Scientist: The target is an EVE domain-containing protein from Actinomycetes: MSRSYLLILGDRDAIGWVLREQRMAFPATPRAEVAALAVDDRLFLYATRGAWRNPTRDRGRIIGTATVRTAVQTLDEPVEIGGRAFVSGCDLAIDGLVPYPGGLELAPLVERLSVFPKPQAWSVYLRRALLSLPAADAVLLDQQVRPLLTARAAALPSYRWAASPDPSLSPDPVPA

The starting design is a 66-residue minibinder: SIKEYLSKEERKKIRNFIEKALKNKDPKIQKELRKEFYELMDALMLDPDEQLKNLLILYKEGEFDD

A model of the two together, with the target as the first chain:
Amino acid sequence: MSRSYLLILGDRDAIGWVLREQRMAFPATPRAEVAALAVDDRLFLYATRGAWRNPTRDRGRIIGTATVRTAVQTLDEPVEIGGRAFVSGCDLAIDGLVPYPGGLELAPLVERLSVFPKPQAWSVYLRRALLSLPAADAVLLDQQVRPLLTARAAALPSYRWAASPDPSLSPDPVPA
Amino acid sequence: SIKEYLSKEERKKIRNFIEKALKNKDPKIQKELRKEFYELMDALMLDPDEQLKNLLILYKEGEFDD
């Protein structure tokens, strides 16, 4: 049985890269979940509330699903995203994507998810790149997100910075 | 326990904020504390939705202690 994870993305440039390149990458400090990640594992792509640099308007939400396509390997050259370096990664296939600015908000579901033993503090559990999901949680999230999904190619243009290599096409710039 | 998801220094920052908020009942100070709360949550990469009430519960449970 394949495992399921939230892939937690806190930065719009990282989200754009994942959606455009169909890859994910990890920093030098590995976690057990990264080491255990295997081909055919499932991912729920989670954009944090602050990922779009519009936190007063946005909510953390699942924006897509993907399947792991390669083993995690050290990259020949580190990937630089948002001033941060990532040294390992793998390929993925995005199975579905929700058009921007849609998605499945996680906050209303946290008391139904066993991955959050203290749902009052649910977002502390998301301070990592990958969160392993119990099978029942993955079933619930799949059922809830599936009606929102469309094909990656159809939804990707709604993420203008993700479809364009020009970073000046950001949807909402963050004030300094 | 949520202690493993926050460093000792991060827990101290939350604890200090909560104690300041509990001491300062002035509405003008409370308005400034709300802004400070959102800045703190953003710096910790935490979701601020209804988190202040929940942080008080967790504080009383000792989750932000050393």

Where do they meet?

Colleague: Mainly along target residues K118 to R128, where positive charges flank the nonpolar A121 and V124, and at target R49 and R59. All structures and binding effects here are computed, not measured.

Scientist: Call the best design so far the incumbent. What happens when it gets the edits D49K and E61S?

Colleague: Predicted affinity decreases. Binder D49 forms salt bridges with target R49 and R59, and E61 with target K118. The mutant has no reliable pose, but removing these acids and putting lysine near arginines probably spoils the charge match.

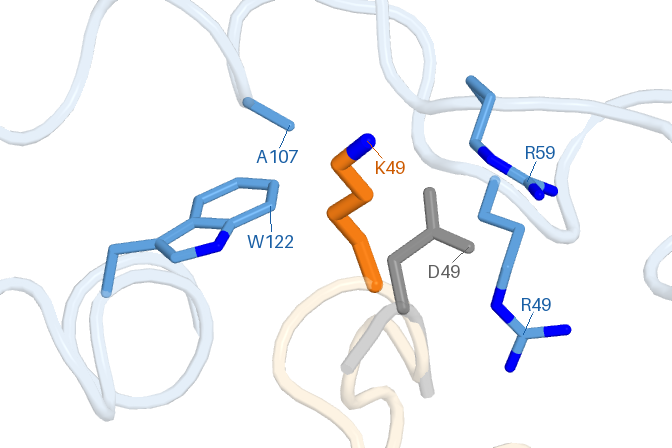
D49K near target R49, R59 and W122, with the old side chain gray, the new one orange and target residues blue. Each close-up shows one of several predicted models, with close polar atoms joined by dashes; the text goes by what most predictions agree on, which may be fewer bonds.

Scientist: What about S1D with Y5F?

Colleague: That is a predicted loss. S1 only grazes target K118, while Y5 rests against target V124 and Y125 and makes a backbone hydrogen bond to R127. Phenylalanine keeps both ring and backbone, and the mutant's placement is uncertain, so the contacts leave this unexplained.

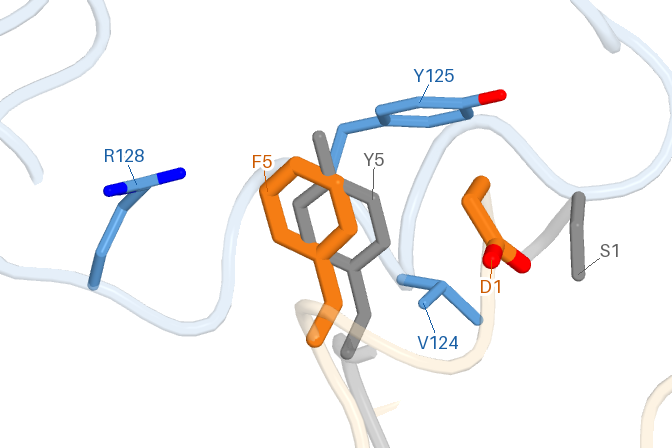
Y5F and S1D with target V124, Y125 and R128.

Scientist: And Y38I with N54D?

Colleague: The pair is predicted to destabilize the complex. Position 38 hardly engages the target either way. D54 still touches target Q120 but loses the hydrogen bond to its backbone, plausibly because aspartate lacks asparagine's donor group. Target R49 also trades its salt bridges with binder D47 and D49 for one with D42.

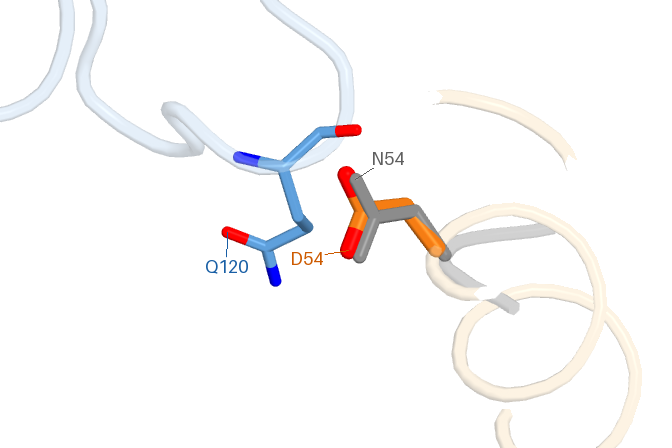
N54D beside target Q120.

Scientist: How does I2T with E63Q fare?

Colleague: Predicted affinity falls sharply. I2 lies against target K118, A121 and V124, and E63 pairs with that lysine's charge. No dependable pose emerges, but reduced nonpolar contact and the missing charge could both contribute.

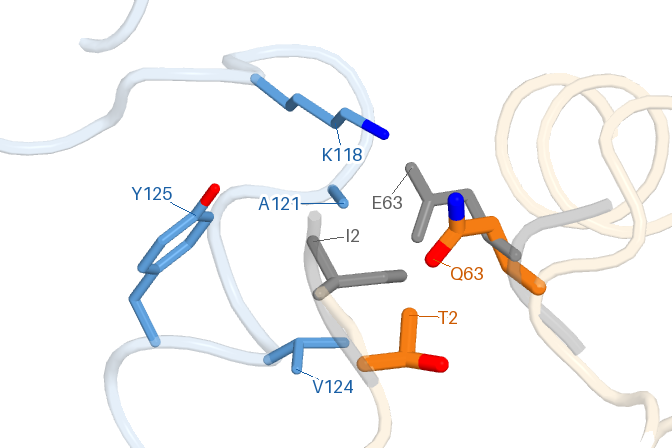
I2T and E63Q with target K118, A121, V124 and Y125.

Scientist: What do I2L and L6Y do?

Colleague: Predicted affinity is about unchanged, so the incumbent stays. L2 keeps target K118 and A121 but loses V124, while position 6 moves from target R127 to V124. That exchange may compensate, although binder Y5 also loses its backbone hydrogen bond.

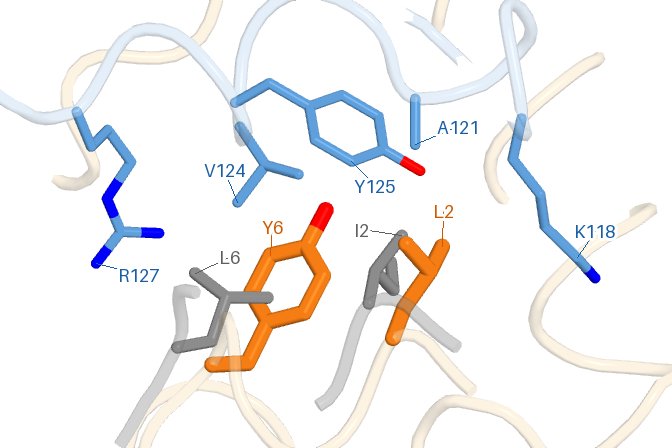
I2L and L6Y with target K118, A121, V124, Y125 and R127.

Scientist: And Y38F with M45E?

Colleague: This is a predicted gain, and both edits carry forward. Position 38, in the binder's second helix, still has no steady target contact. In the following loop, M45 brushes target R127 and E45 brushes both S123 and R127, while binder L58 gains contact with target Q120. An acid may suit this positive neighborhood, but no salt bridge appears for it, and neither edit is tested alone.

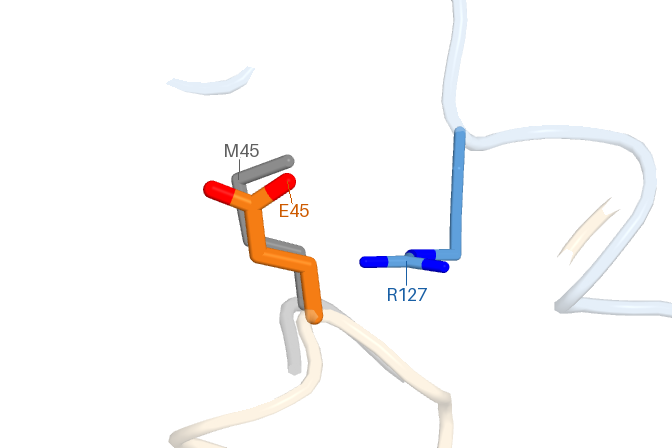
M45E beside target R127.

Scientist: On that incumbent, what about D49H and L58R?

Colleague: Predicted affinity decreases greatly, and the mutant cannot be placed with confidence. In the binder's third helix, D49 pairs with target R49 and R59, while L58 sits against target Q120 and A121. Removing an acid while adding an arginine probably suits this basic surface poorly.

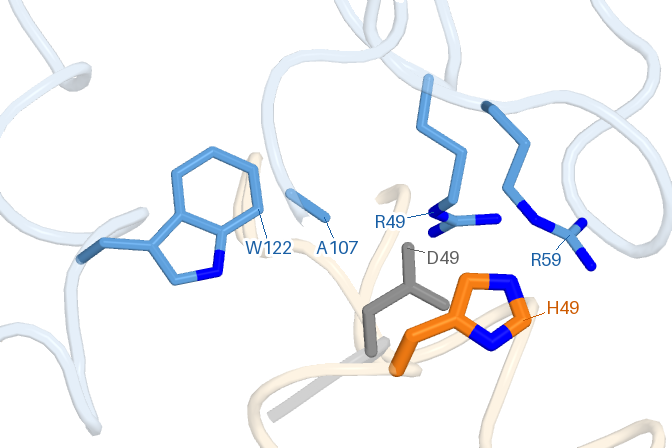
D49H with target R49, R59, A107 and W122.

Scientist: What comes of L6Y with E10M?

Colleague: A large predicted loss, with no trustworthy pose. In the incumbent, L6 touches target V124 and E10 forms a salt bridge with target R127. Since L6Y is tolerated alongside I2L, suspicion falls on the lost charge, though the backgrounds differ.

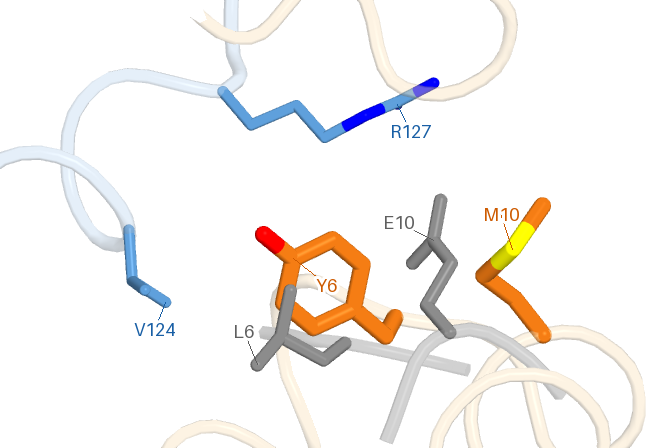
L6Y and E10M with target V124 and R127.

Scientist: How about E50D with E61L?

Colleague: Predicted affinity drops. E50 nestles against target A121, W122 and S123, hydrogen bonding to the latter two, and E61 pairs with target K118. Neither replacement holds a steady contact. Aspartate keeps the charge but seems too short, and leucine cannot form a salt bridge.

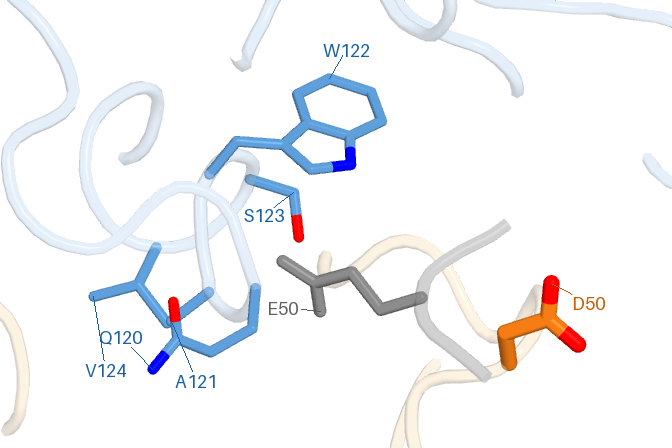
E50D beside target residues Q120 to V124.

Scientist: What does D47G with E63Q do?

Colleague: It is predicted to destabilize the complex severely. D47, in the loop before the binder's third helix, forms a salt bridge with target R49, touches target W122 and makes a backbone hydrogen bond to target S123. Binder E63 pairs with target K118. The mutant finds no convincing placement. Two acids are gone and glycine may loosen the loop, but the blame cannot be divided between the edits.

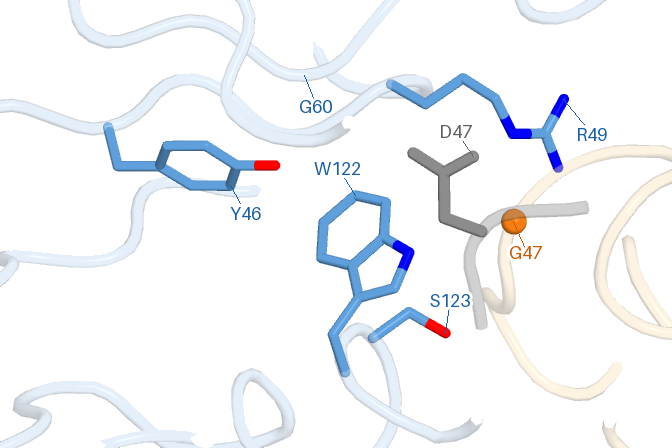
D47G with target Y46, R49, G60, W122 and S123.

Scientist: And L6F with N54S?

Colleague: They are predicted to stabilize the complex greatly, and both join the incumbent. Where L6 touches target V124, F6 also reaches R127. Position 54 leaves target Q120 to sit against A121 and hydrogen bond to S123. The binder shifts: its I2 loses its packing, while its D47 gains hydrogen bonds to target T48 and the R49 backbone. A broad ring and a smaller polar residue may together permit this seating.

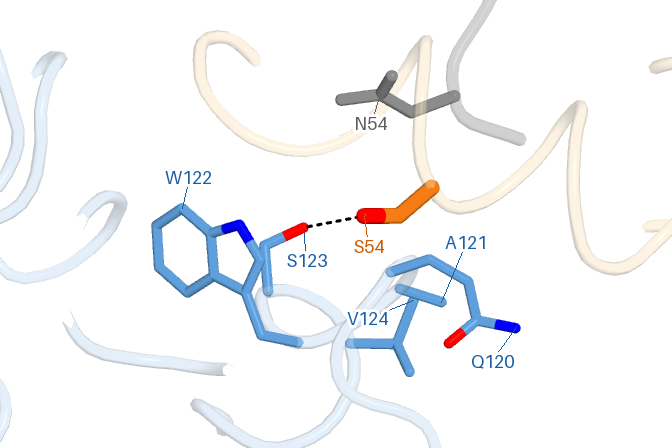
N54S beside target residues Q120 to V124, with the old binder laid onto the new pose.

Scientist: What follows from D42P and E61R?

Colleague: A steep predicted loss. D42 and E61 form salt bridges with target R128 and K118, respectively. The mutant's pose is unresolved, but proline removes an acid and may distort the binder's second helix, and arginine would bring like charges together.

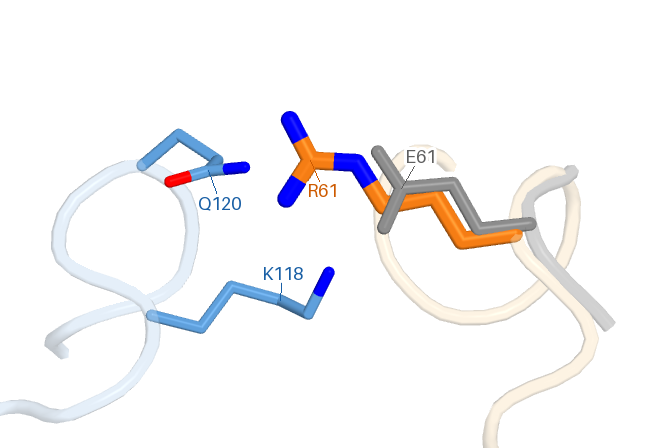
E61R near target K118 and Q120, with the mutant laid onto the earlier design's pose.

Scientist: What about Y5R with D49N?

Colleague: Predicted affinity decreases. R5 keeps the contacts with target Y125 and R127, adding a hydrogen bond to the Y125 backbone. Binder N49 likewise keeps target R49, G50 and P55. These contacts don't explain the loss, but changes nearby might: binder D47 loses its bond to the target R49 backbone, and binder E50 its packing against target Y46. Both edits also make the binder more positive, which this site may disfavor.

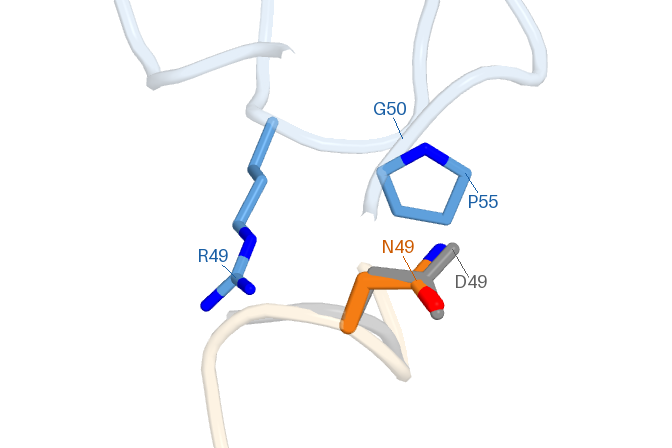
D49N with target R49, G50 and P55.

Scientist: How do E45Y and Q51L fare?

Colleague: Predicted affinity decreases sharply. In the incumbent's shifted pose, E45 forms a salt bridge with target R31 and lies against target R128, their backbones hydrogen bonded. Binder Q51 hydrogen bonds to the side chain of target S123 and the backbone of S123 and V124. The mutant has no reliable pose, but tyrosine lacks the charge and leucine's side chain cannot hydrogen bond, so both anchors are probably weakened.

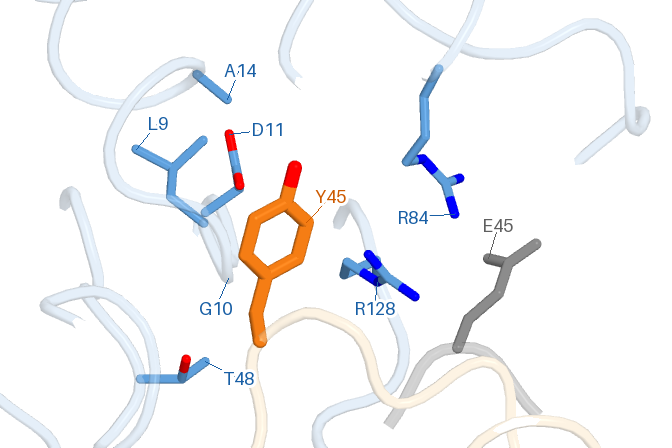
E45Y with target D11, T48, R84 and R128, with the mutant laid onto the earlier design's pose.

Scientist: And D47A with S54L?

Colleague: That is a large predicted loss. D47 hydrogen bonds to target T48 and the backbone of target R49 and G50, whereas A47 keeps no lasting contact. L54 still touches target A121 but gives up serine's bond to target S123. The binder shifts, its I2 returning to target V124 while its D49 lets go of target R49 and G50. The incumbent's seating seems to depend on one or both of these small polar side chains.

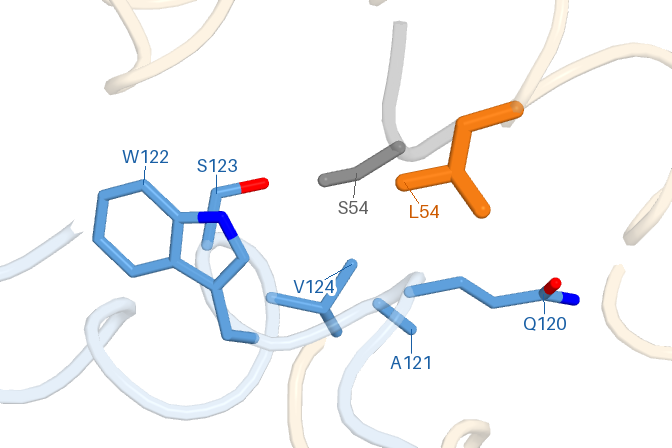
S54L beside target residues Q120 to V124.

Scientist: What happens with F6I and E45K?

Colleague: They are predicted to destabilize the complex strongly. I6 keeps target V124 but loses R127. K45 merely grazes target S123 and R127, without glutamate's hold on target R31 and R128. The pose moves, and binder D47 leaves target T48 and the R49 backbone for W122 and S123. Reversing a charge between arginines is a likely cause, although the missing ring may matter too.

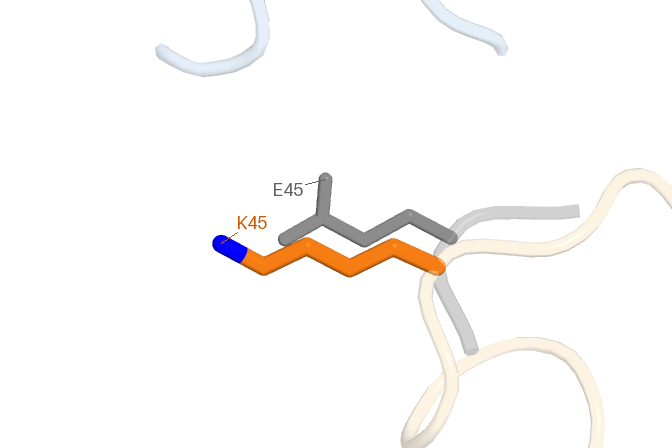
E45K, with the old binder laid onto the new pose and no target residue close enough to draw.

Scientist: And F6S with I57L?

Colleague: Predicted affinity falls steeply, and the mutant's placement is uncertain. F6 covers target V124 and R127, and I57 rests on target Q120. Serine is probably too small and polar to replace the ring, though the milder edit at 57 cannot be excluded.

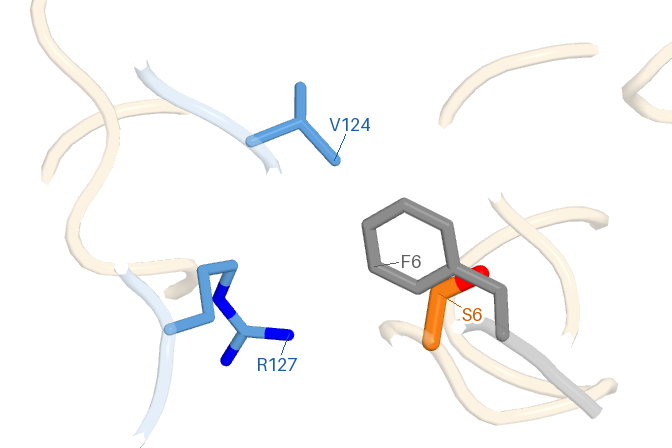
F6S beside target V124 and R127.

Scientist: Which design comes out best overall?

Colleague: The incumbent carrying L6F, Y38F, M45E and N54S. It is a large predicted gain over the start, with a confidently modelled interface. Its sequence is: SIKEYFSKEERKKIRNFIEKALKNKDPKIQKELRKEFFELMDALELDPDEQLKSLLILYKEGEFDD

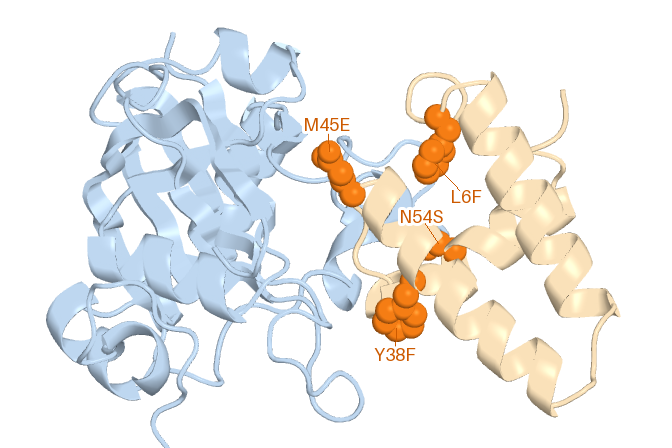
The whole final complex, with the target pale blue, the binder pale orange and side chains that differ from the start as orange spheres.

Scientist: So what does this target want from a binder?

Colleague: The predictions favor acids facing its positive charges: binder E10 at target R127, D42 at target R128, E45 at target R31, and E61 and E63 at target K118. In the middle, they favor polar side chains of suitable reach. Binder D47 bonds to target T48 and the adjoining backbone, the longer E50 reaches target Y46, and binder Q51 and the small S54 hold target S123. Around these, binder rings Y5 and F6 cover target V124, Y125 and R127, while nonpolar binder L46, I57 and L58 pack along the target stretch from K118 to R127.

They disfavor removing or reversing the interface acids, adding positive charge, shortening binder E50, replacing the central hydrogen bonders with nonpolar residues, and shrinking binder F6. Because every mutant carries paired edits, the preference at any single position remains an inference.